Q: What is the target, and where does the binder sit on it?

A: It is a bacterial protein of the gamma carbonic anhydrase family. The site spans a largely hydrophobic stretch of strands and loops, along with a neighbouring helix.

Q: Here is the target sequence: MLYQVGDKRPSVADHVFIAPSADVIGDVRIANDVSIWFNVTLRGDDHYIEIGEGSNIQDNTAVHVAHNYPTTIGRNVTIGHGAIIHGCIIEDHCLIAMGAIILNGAKIGAGSIIAAGAMVGEGKVIPPNSLVAGVPAKVIKEISQEQRDHLARGVDIYKKNIDLYQTLTPLQS

And here is the starting minibinder, 73 residues long: SEDAEFAKRLAEVMENEGKEAARALLKEYLDENPEYAEDKEPILQMLDNGDMRSVLWVFDPEIDVDKYPHIVN

Backbone model:
């Protein structure tokens, strides 16, 4: 559900999917071709949240901010199930795998992969095209064009699903 | 390459023998290869978390992960 809090309200582009069980609260800016999946919470109260064109945020992910830390998510980003995205910058074409945690002031460079369950600590700067893993997270390897191409195909699947999920219909009984 | 052949073997062990066998094989390979000395724990954590796509991509960035649909998603 979309909520205003104080003077802050969501801004949602024309071609998106927002699941009925998702909550979008306050200053949240959602571009075209974005999909927000089930039980996602986007809470832009202490600062803004910005989500670039073509990005998808999968089930049970929480996106929040801090007083001096907006959350910006670039274009064509995939954020897997059950992630915690908190006051950080995620640049274009990243994959944030399921269960990853990204904390205040962190910056994830374009085209990077944050592996499942990794924790990127406060203020950590990840270079572009990095494979990142661990708790605390570290850069393991530079990723290849083939890996980047594979990520792009995944993004396209979620973009196509926007039209399919316009048919989402509650069943009565 | 040796790493690329290892990735294929690891994928096959994961598929045919399961996660415990694959983890033992991965740990042994990491222990035997000094270039991974500082990365052992984060790589093992990727496997433990079920992120086999990322594990295989450590060793062979060109591996066709879609060939292994039962273990990479």
């Amino acid at each position: 559900m979309l909520y205003q809090v104080g003077d802050k309200r969501p801004s949602v582009a024309d071609h998106v999917f927002i699941a009925p069980s998702a909550d979008v609260i306050g200053d949240v800016r959602i571009a075209n071709d974005v999909s927000i999946w089930f039980n996602v919470t986007l809470r832009g109260d202490d600062h803004y949240i910005e989500i670039g064109e073509g990005s998808n945020i999968q089930d049970n992910t929480a996106v929040h901010v801090a007083h001096n830390y907006p959350t910006t998510i670039g274009r064509n980003v995939t954020i897997g199930h059950g992630a915690i995205i908190h006051g950080c910058i995620i640049e274009d074409h990243c994959l944030i795998a399921m269960g990853a945690i990204i904390l205040n002031g962190a910056k994830i460079g374009a085209g990077s992969i944050i592996a499942a369950g990794a924790m990127v600590g406060e203020g950590k700067v990840i270079p572009p095209n990095s494979l990142v893993a661990g708790v605390p997270a570290k850069v393991i390897k530079e990723i290849s064009q083939e890996q980047r191409d594979h990520l792009a195909r995944g993004v396209d699947i979620y973009k196509k699903n926007i039209d399919l999920y316009q048919t989402l219909t509650p069943l009565q009984s | 390459s040796e790493d690329a052949e290892f990735a294929k073997r690891l994928a096959e062990v994961m598929e045919n023998e399961g996660k415990e066998a694959a983890r033992a094989l991965l740990k042994e390979y990491l222990d035997e290869n000094p270039e991974y000395a500082e990365d052992k724990e984060p790589i093992l954590q990727m496997l433990d978390n079920g992120d086999m796509r990322s594990v295989l991509w450590v060793f062979d960035p060109e591996i066709d992960v879609d060939k292994y649909p039962h273990i990479v998603n």

How do they meet?

A: All structures and binding effects here are model predictions, with nothing measured. On binder helix 3, Pro42 and Met46 cover target Ala133 and its neighbours, while Asp39 pairs with target Lys138. On helix 4, Trp57 lies against target Ile113, Gln147 and His150. Each variant is compared with its parent, the best design so far.

Q: Classify binder Asp39 to Gln with Arg53 to Gln: enhancing, neutral or detrimental?

A: Detrimental to predicted affinity, so the parent stays. Gln39 hydrogen-bonds to the backbone of target Ile140 but gives up the Lys138 salt bridge. On helix 4, Gln53 turns a marginal contact with target His150 into a hydrogen bond. The lost charge pair may outweigh these gains, though neither substitution is isolated.

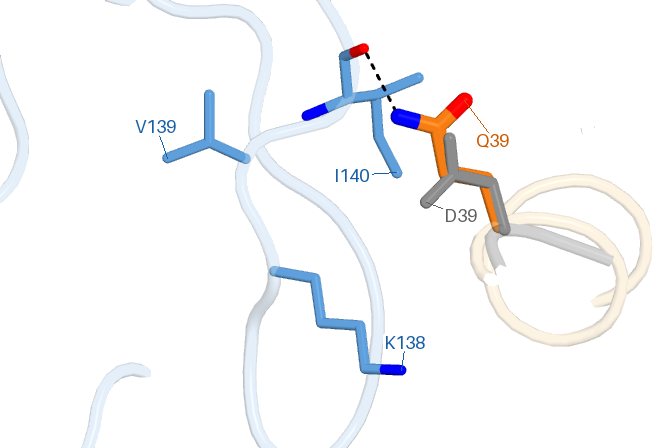
Binder Asp39 to Gln, with the old side chain gray, the new one orange, and target Lys138, Val139 and Ile140 blue. Dashes in these pictures mark polar contacts in a single prediction; a bond that most other predictions lack is treated as absent in the text.

Q: How does Trp57 to Tyr with His70 to Asp look for binding?

A: Unremarkable, with predicted binding about the same and the parent kept. Tyr57 still rests on target Ile113 and Gln147, losing His150 but adding a backbone hydrogen bond to Gln147. Binder loop position 70 makes no lasting contact either way. A smaller aromatic ring seems tolerable.

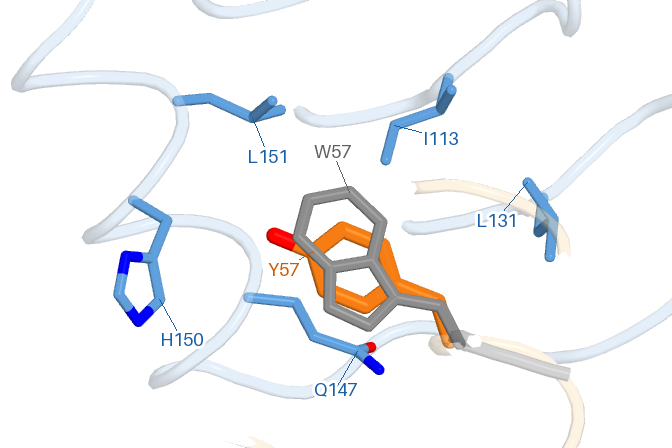
Binder Trp57 to Tyr beside target Ile113, Gln147 and His150.

Q: What verdict would you give Asn49 to Tyr with Asp51 to Tyr?

A: Very unfavourable; predicted binding drops sharply. In the parent, Asn49 on helix 3 and Asp51 in the following loop both hydrogen-bond to the backbone of target Ala116. The variant cannot be placed reliably, so crowding by the two rings is only a guess.

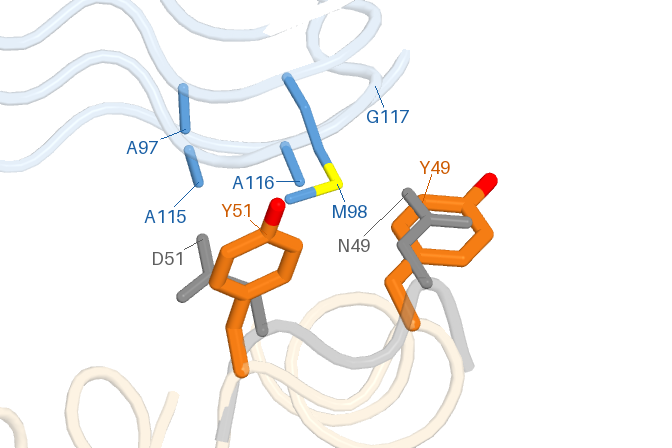
Binder Asn49 to Tyr and Asp51 to Tyr near target Ala115, Ala116 and Gly117.

Q: Evaluate the effect of Pro42 to Ile on affinity.

A: Computed affinity decreases. Isoleucine keeps proline's contacts with target Ala133, Lys138 and Ile140 and adds Gly134. However, binder Ile43 and Val58 come off target Ile140, and binder Glu38 loses its backbone hydrogen bond to Lys138. The bulkier side chain may prop the surfaces apart.

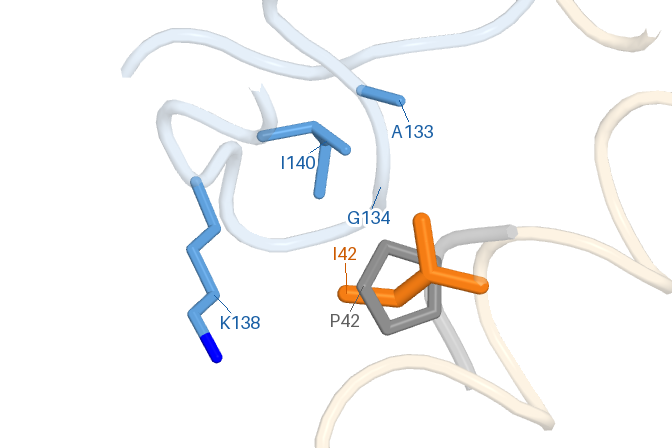
Binder Pro42 to Ile among target Ala133, Gly134, Lys138 and Ile140.

Q: Describe the binding consequence of Met46 to Phe with Asp66 to Glu.

A: Decline, predicted to be steep. Met46 originally covers target Ala115 and Ala133, while binder loop residue Asp66 only grazes target His150 and Arg153. No dependable arrangement emerges for the variant. A rigid ring may fit less well than flexible methionine, but either substitution could be responsible.

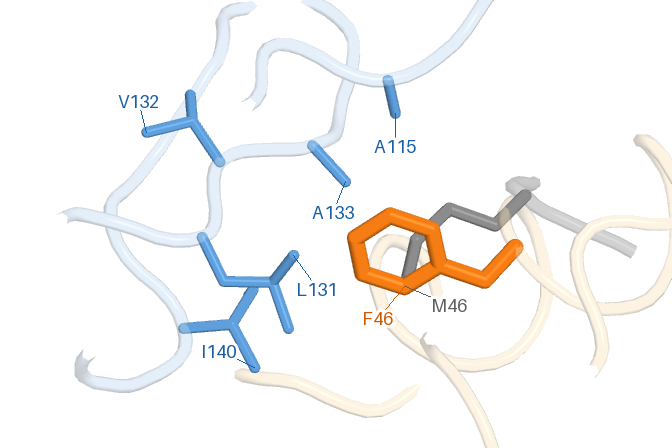
Binder Met46 to Phe near target Ala115, Leu131 and Ala133.

Q: Does Asn49 to Gln with Trp57 to Thr weaken the interaction?

A: Yes, the modelled interaction weakens. Gln49 touches target Ala116 without the backbone hydrogen bond. Thr57 hydrogen-bonds to target Gln147 and meets Leu131, but leaves Ile113 and His150. Despite new contacts elsewhere, binder Ile43 and Val58 also lose target Ile140. Removing the broad aromatic surface plausibly contributes.

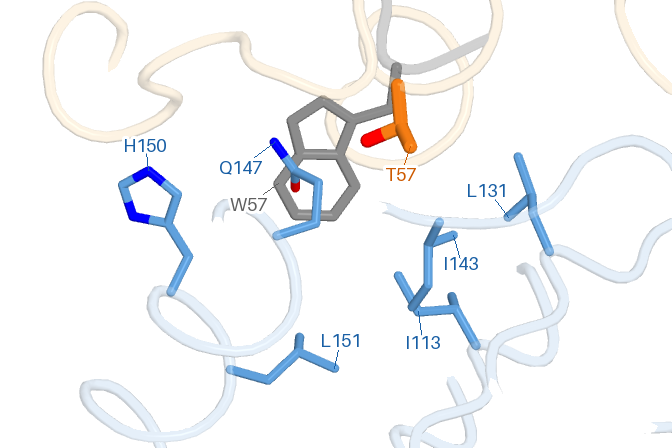
Binder Trp57 to Thr with target Ile113, Leu131, Gln147 and His150.

Q: Is Pro42 to Glu enhancing, neutral or detrimental?

A: Detrimental, by prediction. Glutamate retains proline's packing partners and gains a salt bridge to target Lys138, yet binder Ile43 and Val58 again part from target Ile140. Two chemically different replacements share that loss, suggesting that compact proline lets its neighbours settle.

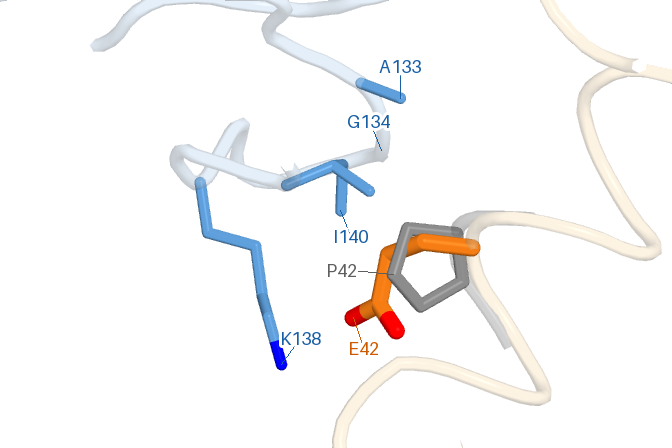
Binder Pro42 to Glu beside target Ala133, Lys138 and Ile140.

Q: How does Gln45 to Asn with Pro61 to Leu look?

A: Very poor; expected binding deteriorates greatly. In the parent, Gln45 on helix 3 hydrogen-bonds to the backbone of target Val135, and loop residue Pro61 makes a backbone hydrogen bond to target Ser144. The variant's placement is too uncertain for contacts to explain the result.

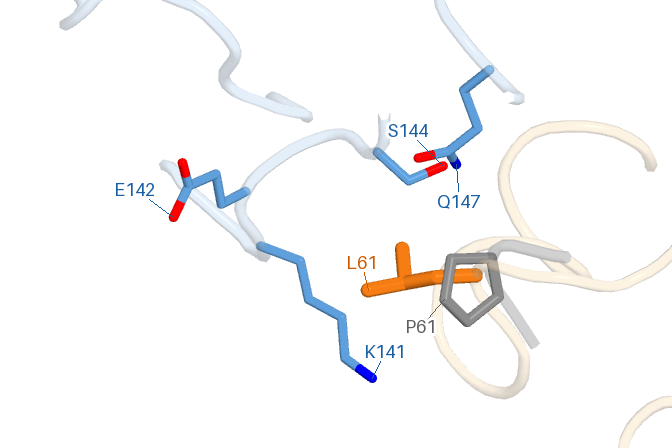
Binder Pro61 to Leu near target Lys141, Ser144 and Gln147.

Q: What is your verdict on Pro61 to Asp?

A: Favourable; predicted binding goes up, and this becomes the parent. In place of proline's backbone hydrogen bond, Asp61 forms a salt bridge with target Lys141 and nestles against Ser144 and Gln147. Binder Trp57 gains backbone hydrogen bonds to target Lys141 and Gln147, and binder Asp66 bonds to target His150. Complementary charge and a less constrained loop may both help.

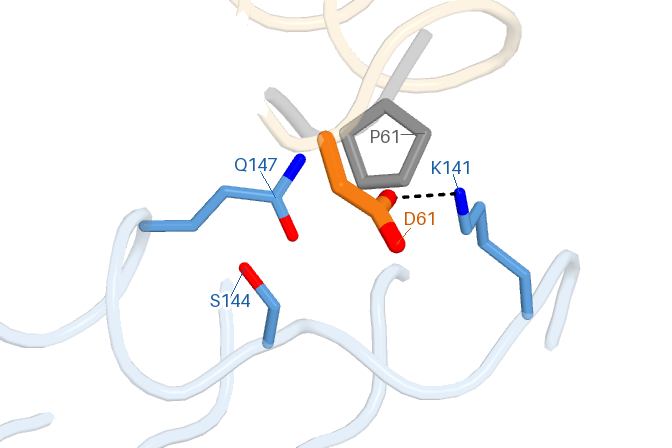
Binder Pro61 to Asp with target Lys141, Ser144 and Gln147.

Q: Evaluate Arg53 to Lys with Asp61 to His.

A: Modelled affinity decreases greatly. Lys53, like arginine, only brushes the target. His61 stays against target Ser144 and Gln147 but lacks the salt bridge. The bonds from binder Trp57 to target Lys141 and binder Asp66 to target His150 also disappear. Losing the acid is the likelier cause, though it is not tested alone.

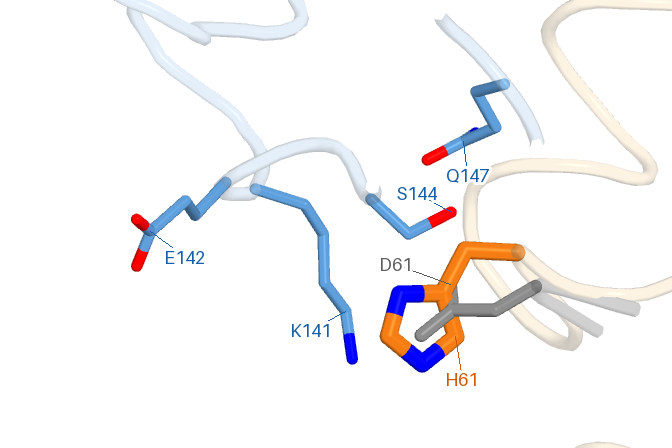
Binder Asp61 to His beside target Lys141, Ser144 and Gln147.

Q: What follows from Arg53 to Asp with Asp60 to Gly?

A: Decline, and a large one in the prediction. Position 53 loses its faint contact with target Leu95 and His150, while loop position 60 still skims target Gln147. Binder Trp57 loses target Leu151, and binder Asp66 its His150 bond. Charge reversal or a looser loop might unsettle this region; the direct contacts explain little.

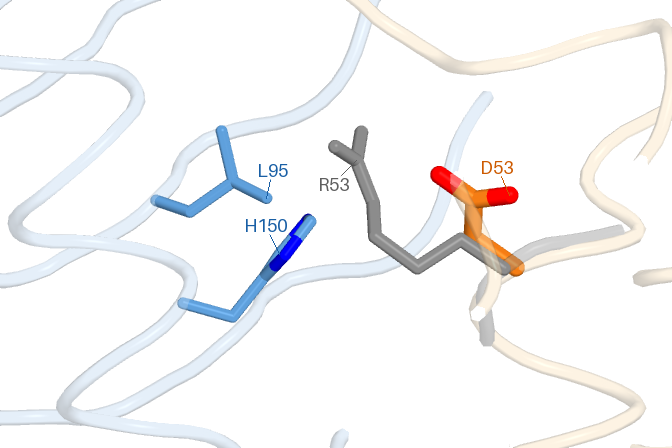
Binder Arg53 to Asp near target Leu95 and His150.

Q: Does Asp39 to Glu with Asn49 to Ser weaken the interaction?

A: Yes, it is predicted to. Ser49 preserves the hydrogen bond and packing with target Ala116. Glu39 touches target Lys138 and Ile140 but no longer forms the salt bridge. The acid's length may matter as well as its charge, although serine could share the blame.

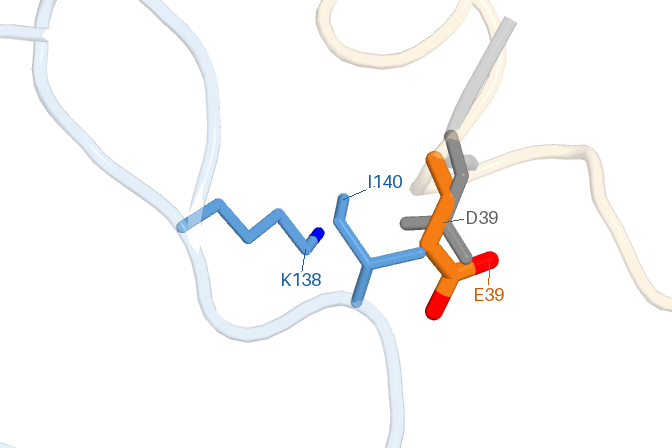
Binder Asp39 to Glu with target Lys138 and Ile140.

Q: How would you classify Gln45 to His with Glu62 to Lys?

A: Enhancing for computed affinity, and both substitutions join Asp61 in the parent. Gln45 has only glancing contact with target Gly134 and Val135 by this stage, whereas His45 lies against Gly117 and Gly134. In the binder loop, Lys62 rests on target Glu146, replacing an acid close to that like charge. A ring over exposed glycines and relief of repulsion could each help, even though binder Asn49 loses its hydrogen bond and Ile43 its packing.

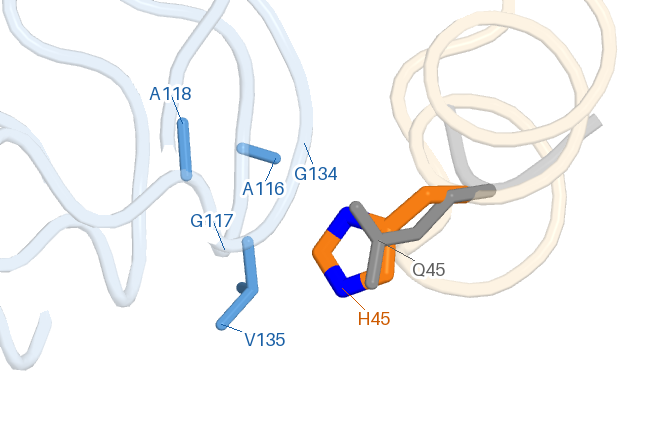
Binder Gln45 to His near target Gly117, Gly134 and Val135.

Q: How does Glu38 to Val look for binding?

A: Unremarkable, with expected binding essentially unchanged, so Glu38 stays. This helix 3 position hydrogen-bonds to target Lys138 through its own backbone, which valine does too. That probably explains why the side chain matters little.

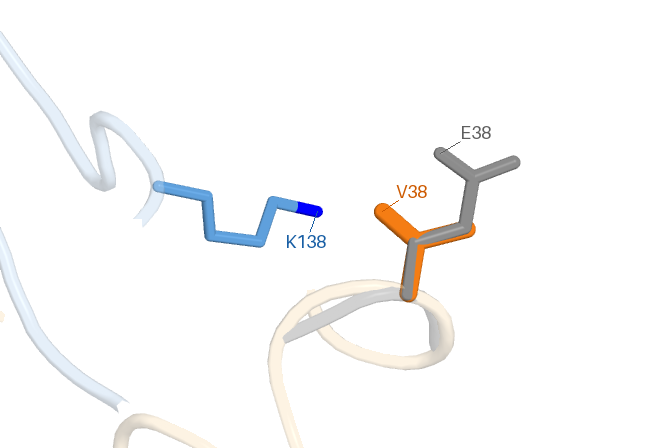
Binder Glu38 to Val beside target Lys138.

Q: What verdict would you give Asp51 to Glu?

A: Unfavourable; modelled binding goes down. Glu51 keeps the hydrogen bond to the backbone of target Ala116, but its packing shifts from Ala116 to Ala115. Binder Met46 and Ser54 gain target Leu131, while binder Asp61 loses target Ser144. The longer side chain may nudge the binder out of register.

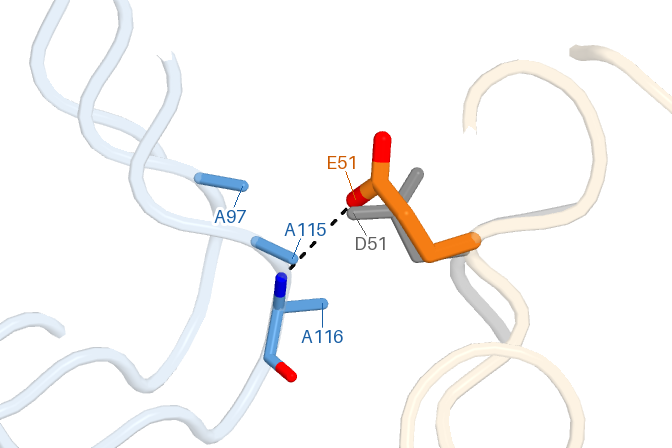
Binder Asp51 to Glu near target Ala97, Ala115 and Ala116.

Q: Which design is best overall?

A: The one carrying Gln45 to His, Pro61 to Asp and Glu62 to Lys. It is predicted to bind far better than the start, with a confidently modelled interface.

Its sequence is: SEDAEFAKRLAEVMENEGKEAARALLKEYLDENPEYAEDKEPILHMLDNGDMRSVLWVFDDKIDVDKYPHIVN

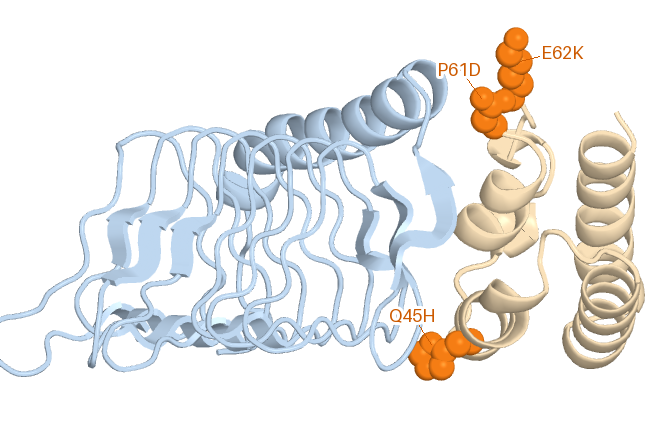
The final complex, with the target pale blue, the binder pale orange and side chains that differ from the start as orange spheres.

Q: What does this target want from a binder?

A: The predictions favour a close-fitting hydrophobic centre on the binder: compact Pro42, flexible Met46, Val58 and an aromatic residue at 57. Around it they favour short acids, with Asp39 at target Lys138, Asp51 at the backbone of target Ala116, and Asp61 against target Ser144 and Gln147. The Lys141 salt bridge is absent from the final model, so it may not be Asp61's whole contribution. Binder His45 and Lys62 are favoured as a pair, facing the target's glycines and Glu146 respectively.

They disfavour enlarging binder Pro42 or lengthening Asp51. Less certainly, because the substitutions come in pairs, they argue against replacing Asp39 or Arg53, putting threonine at 57, or placing aromatic rings at 46, 49 and 51. A new contact seems worthwhile only when the rest of the interface stays largely seated.